The target was a bacterial plasmid stabilization protein.

Target sequence: MKFIIRSTARQDILNQFIYLIDQGVPNVASRFVDAVDETISRLTKQPNIGMPKKLKNPRLQGIRKWPVKGFEVVWIYYLVTKDALRVIRVLHGKRDINRILDSERD

Starting antibody Fv, with heavy (H:) and light (L:) chain residues numbered sequentially along each chain: VH: DVQLVESGGGLVQPGGSRKLSCAASGFSFSNYGMHWVRQAPEKGLEWVAYINRKGDKKYYADTVKGRFTISRDNPKNTLFLQMTSLRSEDTAMYYCARLEIDPEVPQLPMDVWGAGTTVTVSS VL: DIQLTQSPASLAVSLGQRVTISCRASESLTGRRSAGLQWYQQKPGQPPKLLIYAASILQSGVPARFSGSGSGTDFSLNIHPVEEDDIAMYFCQQLLYIEATFGGGTKLEIK

This is the structural model for those sequences.
């Protein structure tokens, strides 16, 4: 199945990349981006392996989460439509996920 | 005009000390990590040190570890290299260089360089 | 440590000819999106100047007669047509680690 990374999720990935560069570990930053891409590729082949997450936001009903391979404190939050896997956010697990996702627009 | 200007070079005896400065202008200095790179006479380029935007992460080439200290004063738009226990092998032109981040690629080239300042270590 | 080996160490060509400079890395510099290999030009008496980053992306203001290619451990800088202004040293550089490494350089002269 094809995939779509929303602009907010793309920014989440880039913010983590920039953070790692500023910590002086560009090799880790590069591996993080590669790991996100690899994990999304796996999810397009097995979209139902992600854990369902209950939210109050009706726009995100059916959202699933799956950890980034090799960076398991970071999670991909995604929806599965008929024809596409839609990456909604890429968030660190210590953040207030419910508050962030319940306020999500688009 | 984005510009980096090094100063503080000169002649120094072995075992001596010297502090280099790099004055930045034309850009938001505090938003960029910075490098020092040196070039011995008739030789190639050798990376010396890196400091991140905030100044709390510092990295050094093995050839200078324990002898050189990189620092920055963001309010004054100035990068520094404190050199101690200087050896003849430290004789070089010293450049400061700005680390750019292209987030779309993503990659991080050294996109702006100063004109350099020469340190000569001679007895 | 990543080692970068440039070849040739020097060359002289006629104006208008094509020049290819090679850079070989001791380990792969290629990720899924890009390669961490840059090219710099250093004219006599001047500081280095960024030409190409991510192996193949021209820096703003660099003439289109410069190009970069390669992946894995093998990279090339191409100049065509060569002009008088291109007399310089050329260096490849990796920044896969923050501890950057440069190739030994290639001196380009005009016959």
């Amino acid at each position: 199945m094809k995939f779509i990374i929303r602009s907010t999720a793309r920014q989440d990935i880039l913010n983590q990349f920039i953070y790692l560069i500023d910590q002086g570990v560009p090799n880790v930053a590069s591996r993080f981006v590669d790991a996100v891409d690899e994990t999304i590729s796996r999810l397009t082949k097995q979209p139902n392996i992600g854990m369902p997450k209950k939210l109050k936001n009706p726009r995100l009903q059916g959202i699933r989460k799956w950890p980034v391979k090799g960076f398991e404190v970071v999670w991909i939050y995604y929806l599965v439509t008929k024809d596409a896997l839609r990456v909604i956010r890429v968030l660190h697990g210590k953040r207030d996920i419910n508050r962030i996702l319940d306020s999500e627009r688009d | 005009d984005v510009q980096l200007v090094e100063s503080g070079g000169g002649l120094v005896q072995p075992g001596g000390s010297r502090k280099l400065s790099c004055a930045a202008s034309g850009f938001s200095f505090s938003n960029y990590g910075m490098h020092w790179v040196r070039q011995a006479p008739e030789k190639g380029l050798e990376w010396v040190a890196y400091i991140n935007r905030k100044g709390d992460k510092k990295y050094y080439a093995d050839t200078v570890k324990g002898r050189f200290t990189i620092s920055r004063d963001n309010p004054k738009n100035t990068l520094f290299l404190q050199m101690t226990s200087l050896r003849s092998e430290d004789t070089a032109m010293y450049y400061c260089a700005r680390l750019e981040i292209d987030p779309e690629v993503p990659q991080l080239p050294m996109d702006v360089w100063g004109a350099g300042t020469t340190v000569t270590v001679s007895s | 440590d990543i080692q970068l080996t440039q070849s040739p160490a020097s060359l002289a060509v006629s104006l208008g000819q094509r020049v290819t400079i090679s850079c070989r890395a001791s380990e792969s510099l290629t990720g899924r999106r890009s390669a961490g290999l840059q090219w710099y030009q250093q004219k006599p008496g001047q500081p280095p100047k960024l030409l190409i980053y991510a192996a193949s992306i021209l820096q703003s203001g660099v003439p289109a007669r410069f190009s970069g290619s390669g992946s894995g451990t093998d990279f090339s800088l191409n100049i065509h047509p060569v002009e008088e202004d291109d007399i310089a040293m050329y260096f490849c550089q990796q920044l896969l680690y923050i501890e950057a490494t440069f190739g030994g350089g290639t001196k380009l002269e005009i016959k």

All structures and binding effects described here were predicted from computer models of the interface, and none was measured.

## Round 1: H:Y59→G

The substitution H:Y59→G was predicted to be strongly deleterious relative to the starting design, which served as the baseline. In CDR-H2, the tyrosine had hydrogen-bonded to the backbone of target Q23 and rested against target G24, where a helix gives way to a loop. Glycine has no side chain to do either job, a likely reason for the loss. The variant could not be placed reliably on the target, and H:Y59 was kept.

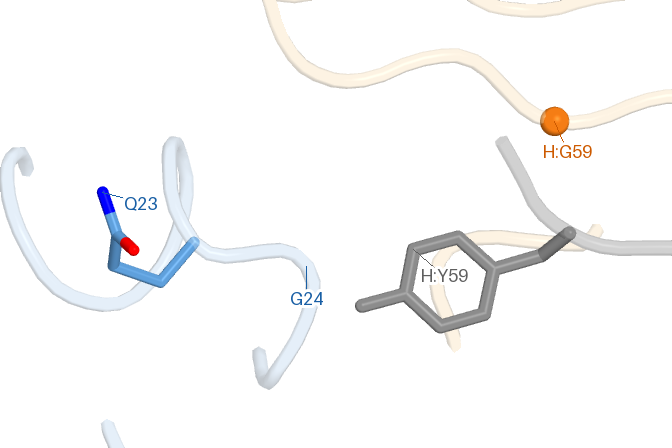
H:Y59→G near target Q23 and G24, with the old side chain in gray, the new residue in orange and the target residues in blue. Dashes in these pictures mark polar contacts in a single prediction; the text counts only contacts that most of the models share.

## Round 2: H:I101→L

With H:I101→L, computed binding went down sharply. The CDR-H3 isoleucine had packed against I18 and I21, nonpolar residues about a turn apart on a target helix. Leucine is just as large and similarly hydrophobic, but it branches one carbon farther from the backbone. Shape may therefore have mattered here, although the variant's pose was too uncertain to reveal a specific misfit. The isoleucine stayed.

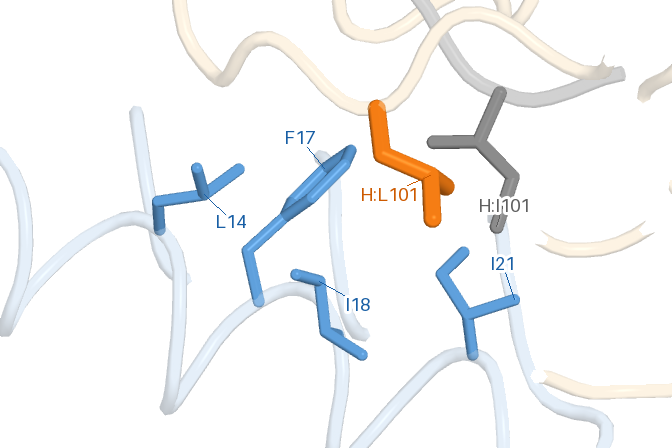
H:I101→L beside target L14, F17, I18 and I21.

## Round 3: L:R32→D

L:R32→D, in CDR-L1, was predicted to be very harmful. The arginine had lain against target D34 and D37, and its backbone had formed a hydrogen bond to D34. Aspartate brought a short, negatively charged side chain to this acidic stretch of helix, so repulsion and lost packing were both plausible causes. No dependable model of the complex emerged, and the baseline was unchanged.

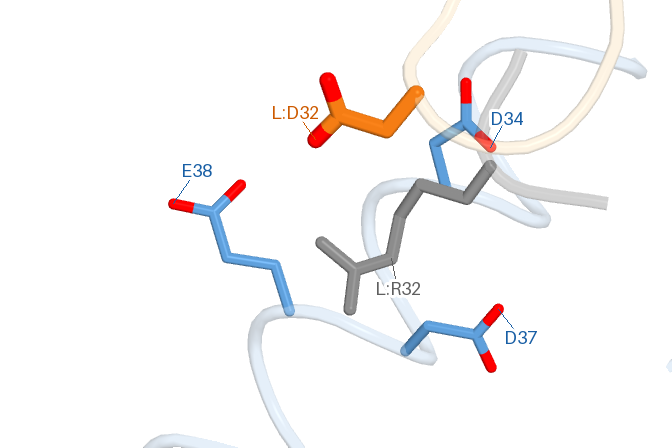
L:R32→D with target D34, D37 and E38.

## Round 4: L:I98→V

Making the substitution L:I98→V lowered computed binding greatly. In CDR-L3, the isoleucine had covered target G24 and P26, which offer a shallow surface suited to close nonpolar contact. Valine keeps the branching of isoleucine but is one carbon shorter, and it may have filled the space less well. Without a trustworthy pose for the variant, that remained a conjecture. Valine was not adopted.

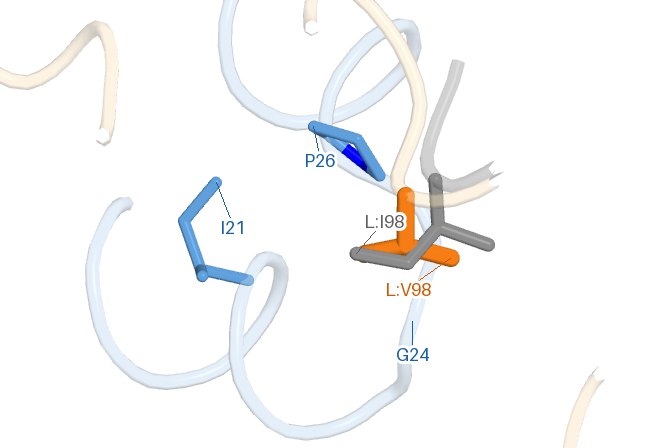
L:I98→V near target I21, G24 and P26, with the variant laid onto the earlier design's pose.

## Round 5: L:I98→T

Threonine at the same position, L:I98→T, was predicted to be highly deleterious. It resembles valine in shape, with a hydroxyl in place of a methyl group, and the binding geometry was again unresolved. Since nonpolar valine had also fared badly, polarity alone could not account for both results. The shared loss of reach toward target G24 and P26 was the simpler inference, and L:I98 remained.

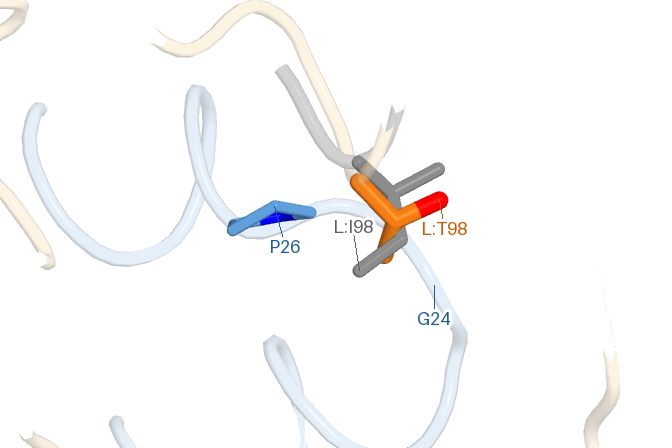
L:I98→T next to target G24 and P26.

## Round 6: L:G31→S

L:G31→S was predicted to be neutral. The CDR-L1 glycine had only grazed target D34, and the serine made similarly faint contact with S30 and D34. This position at the rim of the interface apparently had room for a small polar side chain but little use for one. The baseline kept its glycine.

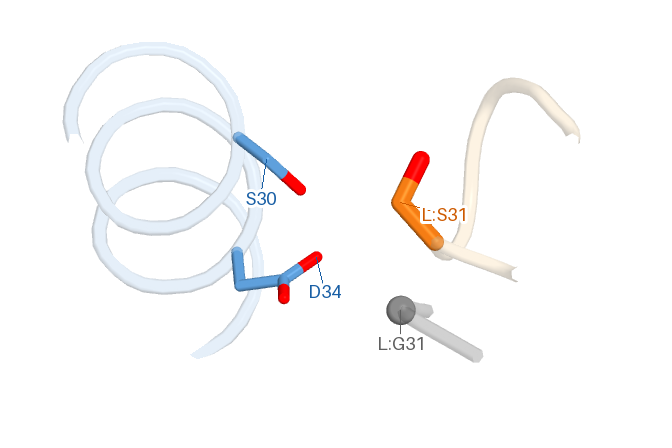
L:G31→S alongside target S30 and D34.

## Round 7: H:P106→L

When H:P106→L was introduced into CDR-H3, computed binding went up markedly. Proline had packed against target F17 alone, whereas leucine held that contact and also reached V33, on another target helix. The side chain of proline curls back onto its own backbone, while that of leucine projects outward. The gain probably came from covering more of the hydrophobic surface formed by F17 and V33, though freeing the backbone may also have helped. This variant became the baseline.

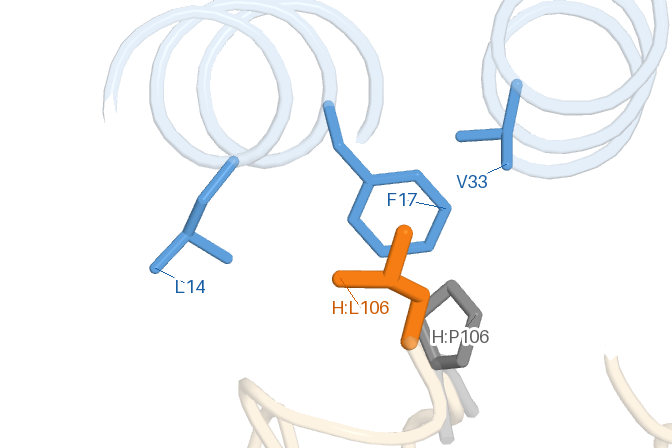
H:P106→L among target L14, F17 and V33.

## Round 8: L:R33→N

On the new baseline, L:R33→N was predicted to be harmful. This CDR-L1 arginine had packed against target V33 and formed a salt bridge with D37, a double role that suits a long carbon chain ending in a positive charge. The shorter, uncharged asparagine made no lasting contact with the target. Its neighbor L:R32 took up a salt bridge with D37, but this was apparently not enough to compensate. L:R33 was retained.

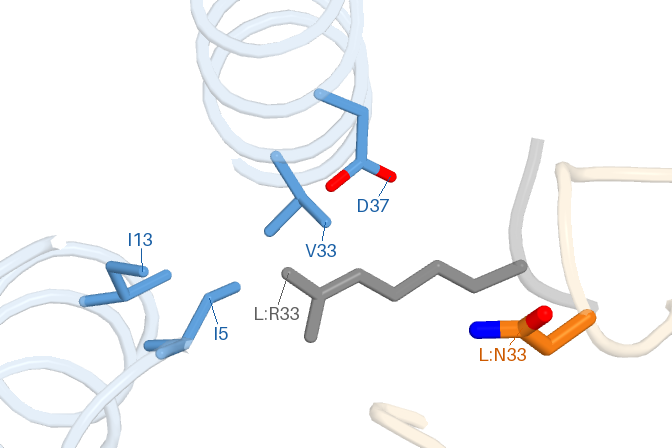
L:R33→N with target I5, I13, V33 and D37.

## Round 9: H:L108→I

The CDR-H3 substitution H:L108→I was predicted to be beneficial. Leucine and isoleucine both packed against target F17, I21 and P26, so the new contacts lay elsewhere. H:Y50 gained a hydrogen bond to the backbone of target I21, H:L99 came against the same residue, and L:R33 added packing against target D37. Moving the branch point closer to the backbone may have let the surrounding loops settle more closely on the target. The substitution was carried forward, giving a baseline with both H:L106 and H:I108.

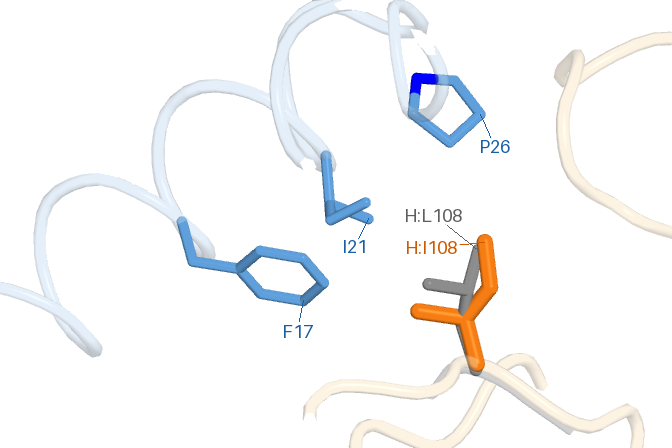
H:L108→I against target F17, I21 and P26.

## Round 10: H:V105→I

H:V105→I left computed binding essentially unchanged. Although the position lay in CDR-H3, directly beside H:L106, neither valine nor isoleucine touched the target consistently. Extra hydrophobic bulk generally helps only when there is a surface to bury it against, and none appeared to be within reach. The valine was left in place.

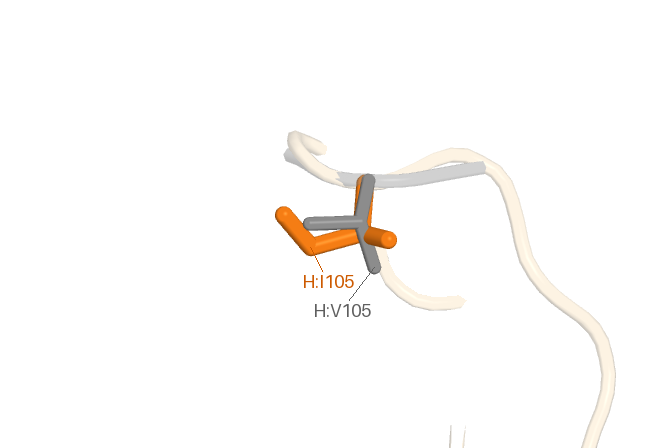
H:V105→I, with no target residue close enough to be drawn.

## Round 11: H:I108→D

A large drop in computed binding followed H:I108→D. Of the target residues F17, I21 and P26 that isoleucine had contacted, aspartate kept only I21. The hydrogen bonds from H:Y50 to the target I21 backbone, from H:N52 to the target D22 backbone and from the L:R32 backbone to target D34 also disappeared. A carboxylate is costly to bury among nonpolar groups, and placing one here seemed to unsettle contacts made by both chains. H:I108 stayed in the baseline.

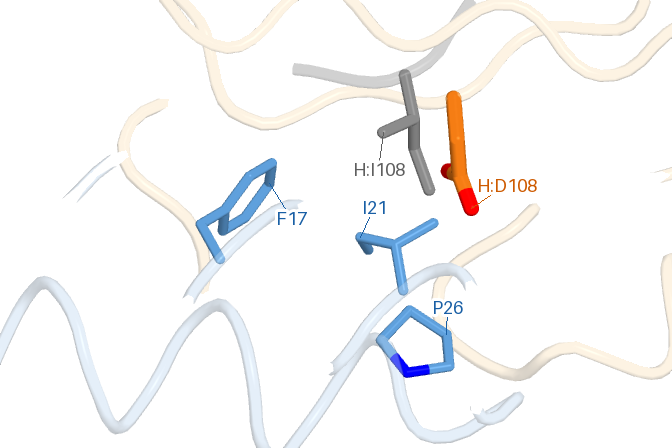
H:I108→D facing target F17, I21 and P26.

## Round 12: L:R33→P

L:R33→P was predicted to be strongly deleterious. Proline had no stable contact with the target, giving up the packing on V33 and D37 as well as the salt bridge to D37. Farther away, the H:Y50 hydrogen bond moved from the backbone of target I21 to that of D22, H:N52 lost its own bond to the D22 backbone, and H:I108 parted from target F17.

Like asparagine, proline lacks the length and charge of arginine. It also restricts the backbone, which may explain why the disturbance spread so widely. The baseline was not altered.

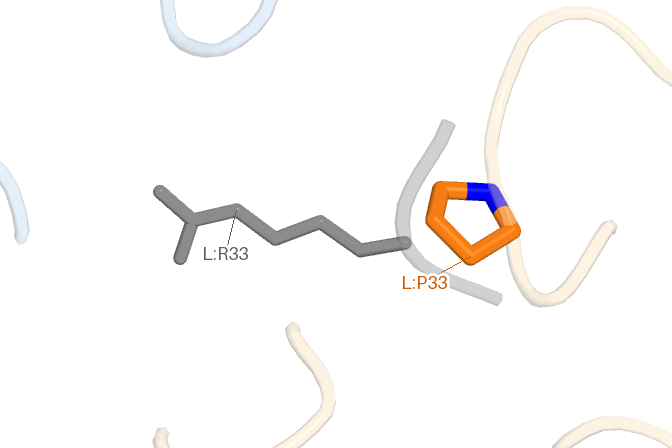
L:R33→P, with the old binder laid onto the new pose and no target residue close enough to be drawn.

## Round 13: H:L106→H

Computed binding went down with H:L106→H. Histidine still reached target F17 and V33, although L:R33 no longer packed against target D37. Touching the same residues was thus no guarantee of an equally good fit, and a flat, polar ring probably matched this hydrophobic patch less well than leucine did. Taken with the earlier proline, the result suggested that the position needed both reach and nonpolar character. Leucine was kept.

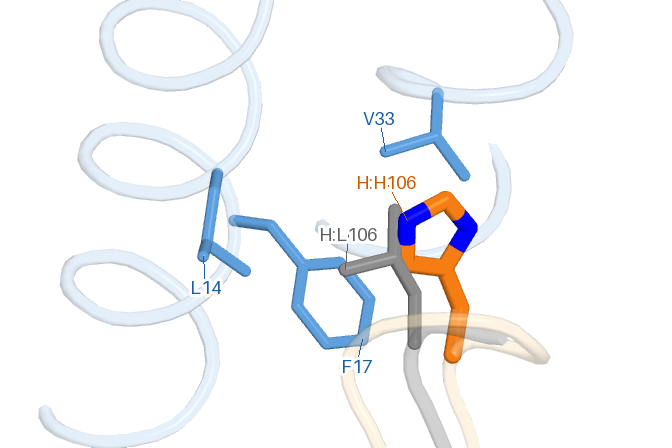
H:L106→H near target L14, F17 and V33.

## Round 14: L:L96→H

In CDR-L3, L:L96→H was predicted to be very harmful. Leucine had packed against target N27, and the two residues had shared a hydrogen bond between their backbones. Histidine merely brushed target N27, R31 and D34. H:Y59 gained contact with target V25, but H:I101 left target I18, and the backbone hydrogen bonds from H:R53 to target D22 and from L:R32 to target D34 were lost.

The ring may have shifted the binder on the target. A side chain can in this way govern a hydrogen bond that only backbone atoms make. The substitution was dropped.

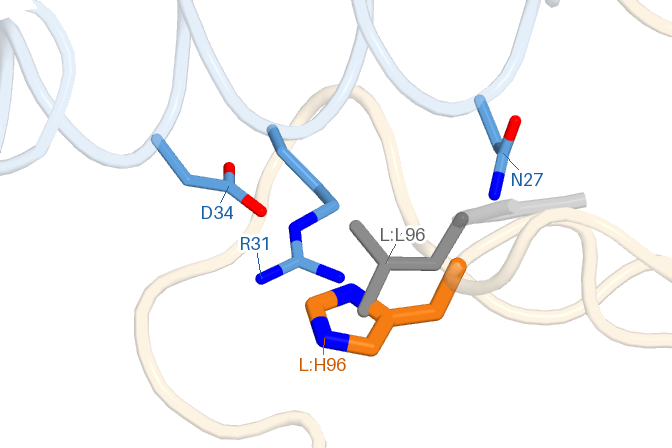
L:L96→H with target N27, R31 and D34, the old binder laid onto the new pose.

## Round 15: H:L99→F

The prediction for H:L99→F, near the base of CDR-H3, was deleterious. Phenylalanine packed against target I21 as leucine had, but H:I101 lost its contact with I21 and H:I108 lost its contact with target P26. Several binder side chains already converged on I21, and the larger ring probably crowded its neighbors out of position. The baseline retained H:L99.

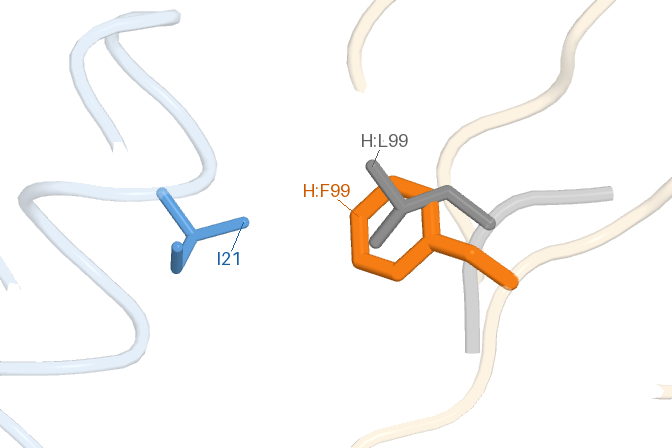
H:L99→F beside target I21.

## Round 16: H:R53→A

H:R53→A reduced computed binding substantially. The CDR-H2 arginine had engaged target D22 through a backbone hydrogen bond, side-chain packing and a salt bridge, and alanine preserved only the hydrogen bond. H:Y50 also lost its bond to the target I21 backbone, while the packing of H:I108 on target F17 and of L:R33 on target D37 lapsed. The long, basic side chain appeared to anchor this edge of the interface in a way the backbone alone could not. Arginine remained.

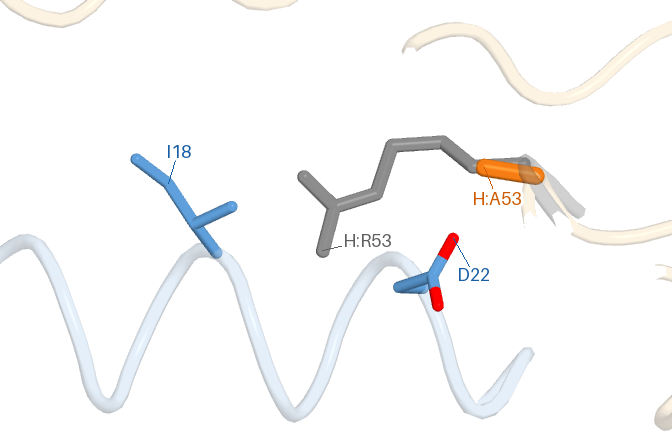
H:R53→A with target I18 and D22.

## Round 17: H:K57→Y

H:K57→Y, also in CDR-H2, was predicted to be harmful. Both lysine and tyrosine packed against target Q23, so the contacts did not explain the decline. The flexibility of lysine, or its positive charge in the vicinity of target D22, might have been useful, but neither was established. The lysine was kept.

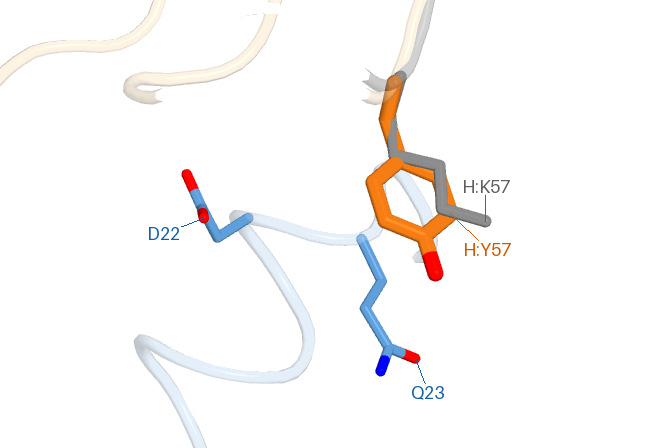
H:K57→Y near target D22 and Q23.

## Round 18: L:I98→V

L:I98→V was tried again, now alongside H:L106 and H:I108, and was predicted to be strongly deleterious. This time the model showed valine still touching target G24 and P26, while H:Y50 lost its hydrogen bond to the target I21 backbone. The extra carbon of isoleucine may have made the fit snugger and helped to position the neighboring heavy chain. Valine had now fared poorly in both backgrounds, and the baseline kept L:I98.

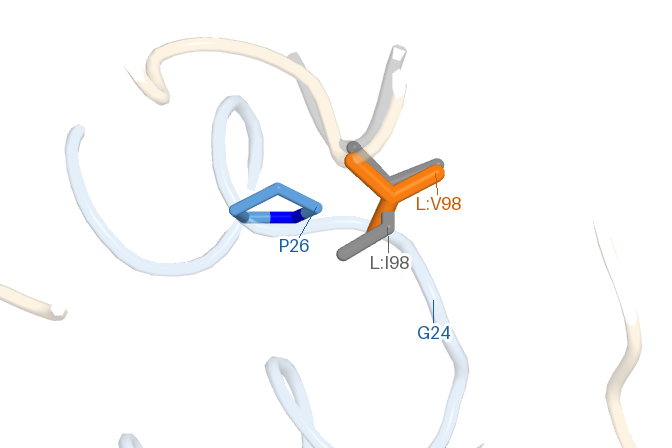
L:I98→V against target G24 and P26.

## The resulting design

The best design overall was the baseline established in round 9, carrying H:P106→L/H:L108→I. Its predicted binding was far better than that of the starting Fv, and its interface was modelled with confidence.

Final sequence: VH: DVQLVESGGGLVQPGGSRKLSCAASGFSFSNYGMHWVRQAPEKGLEWVAYINRKGDKKYYADTVKGRFTISRDNPKNTLFLQMTSLRSEDTAMYYCARLEIDPEVLQIPMDVWGAGTTVTVSS VL: DIQLTQSPASLAVSLGQRVTISCRASESLTGRRSAGLQWYQQKPGQPPKLLIYAASILQSGVPARFSGSGSGTDFSLNIHPVEEDDIAMYFCQQLLYIEATFGGGTKLEIK

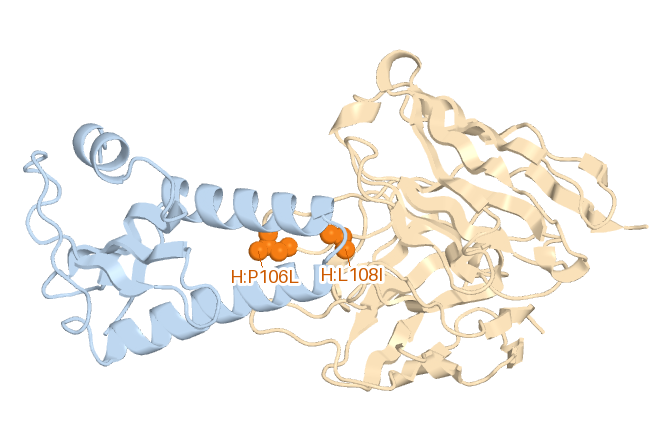
The whole final complex, with the target in pale blue, the binder in pale orange and the side chains that differ from the start as orange spheres.

## What the predictions favored

At the hydrophobic center, the predictions favored closely fitted aliphatic side chains. H:L106 spanned target F17 and V33, H:I108 covered F17, I21 and P26, H:I101 met F17, I18 and I21, and H:L99 adjoined I21. On the loop beside them, L:I98 covered target G24 and P26. Shape had to be chosen for each site, with isoleucine preferred to leucine at H:101 and H:108 and leucine preferred to proline or histidine at H:106.

Around this center, the predictions favored long, basic side chains facing the target's acids: H:R53 at D22, and L:R32 and L:R33 along the helix bearing D34, D37 and E38. They also favored keeping H:Y59 and H:K57 at target Q23, and L:L96 at target N27. The hydrogen bonds from H:Y50 and H:N52 to the target backbone were not tested directly, but one or both vanished in several of the poorest variants.

The changes to avoid, according to the models, were aspartate at H:108 or L:32, histidine at H:106 or L:96, a bulky ring at H:99, a shorter side chain at L:98, and loss of the arginines or of H:Y59. Small changes at L:31 and H:105, which scarcely met the target if at all, were predicted to be harmless but brought no gain.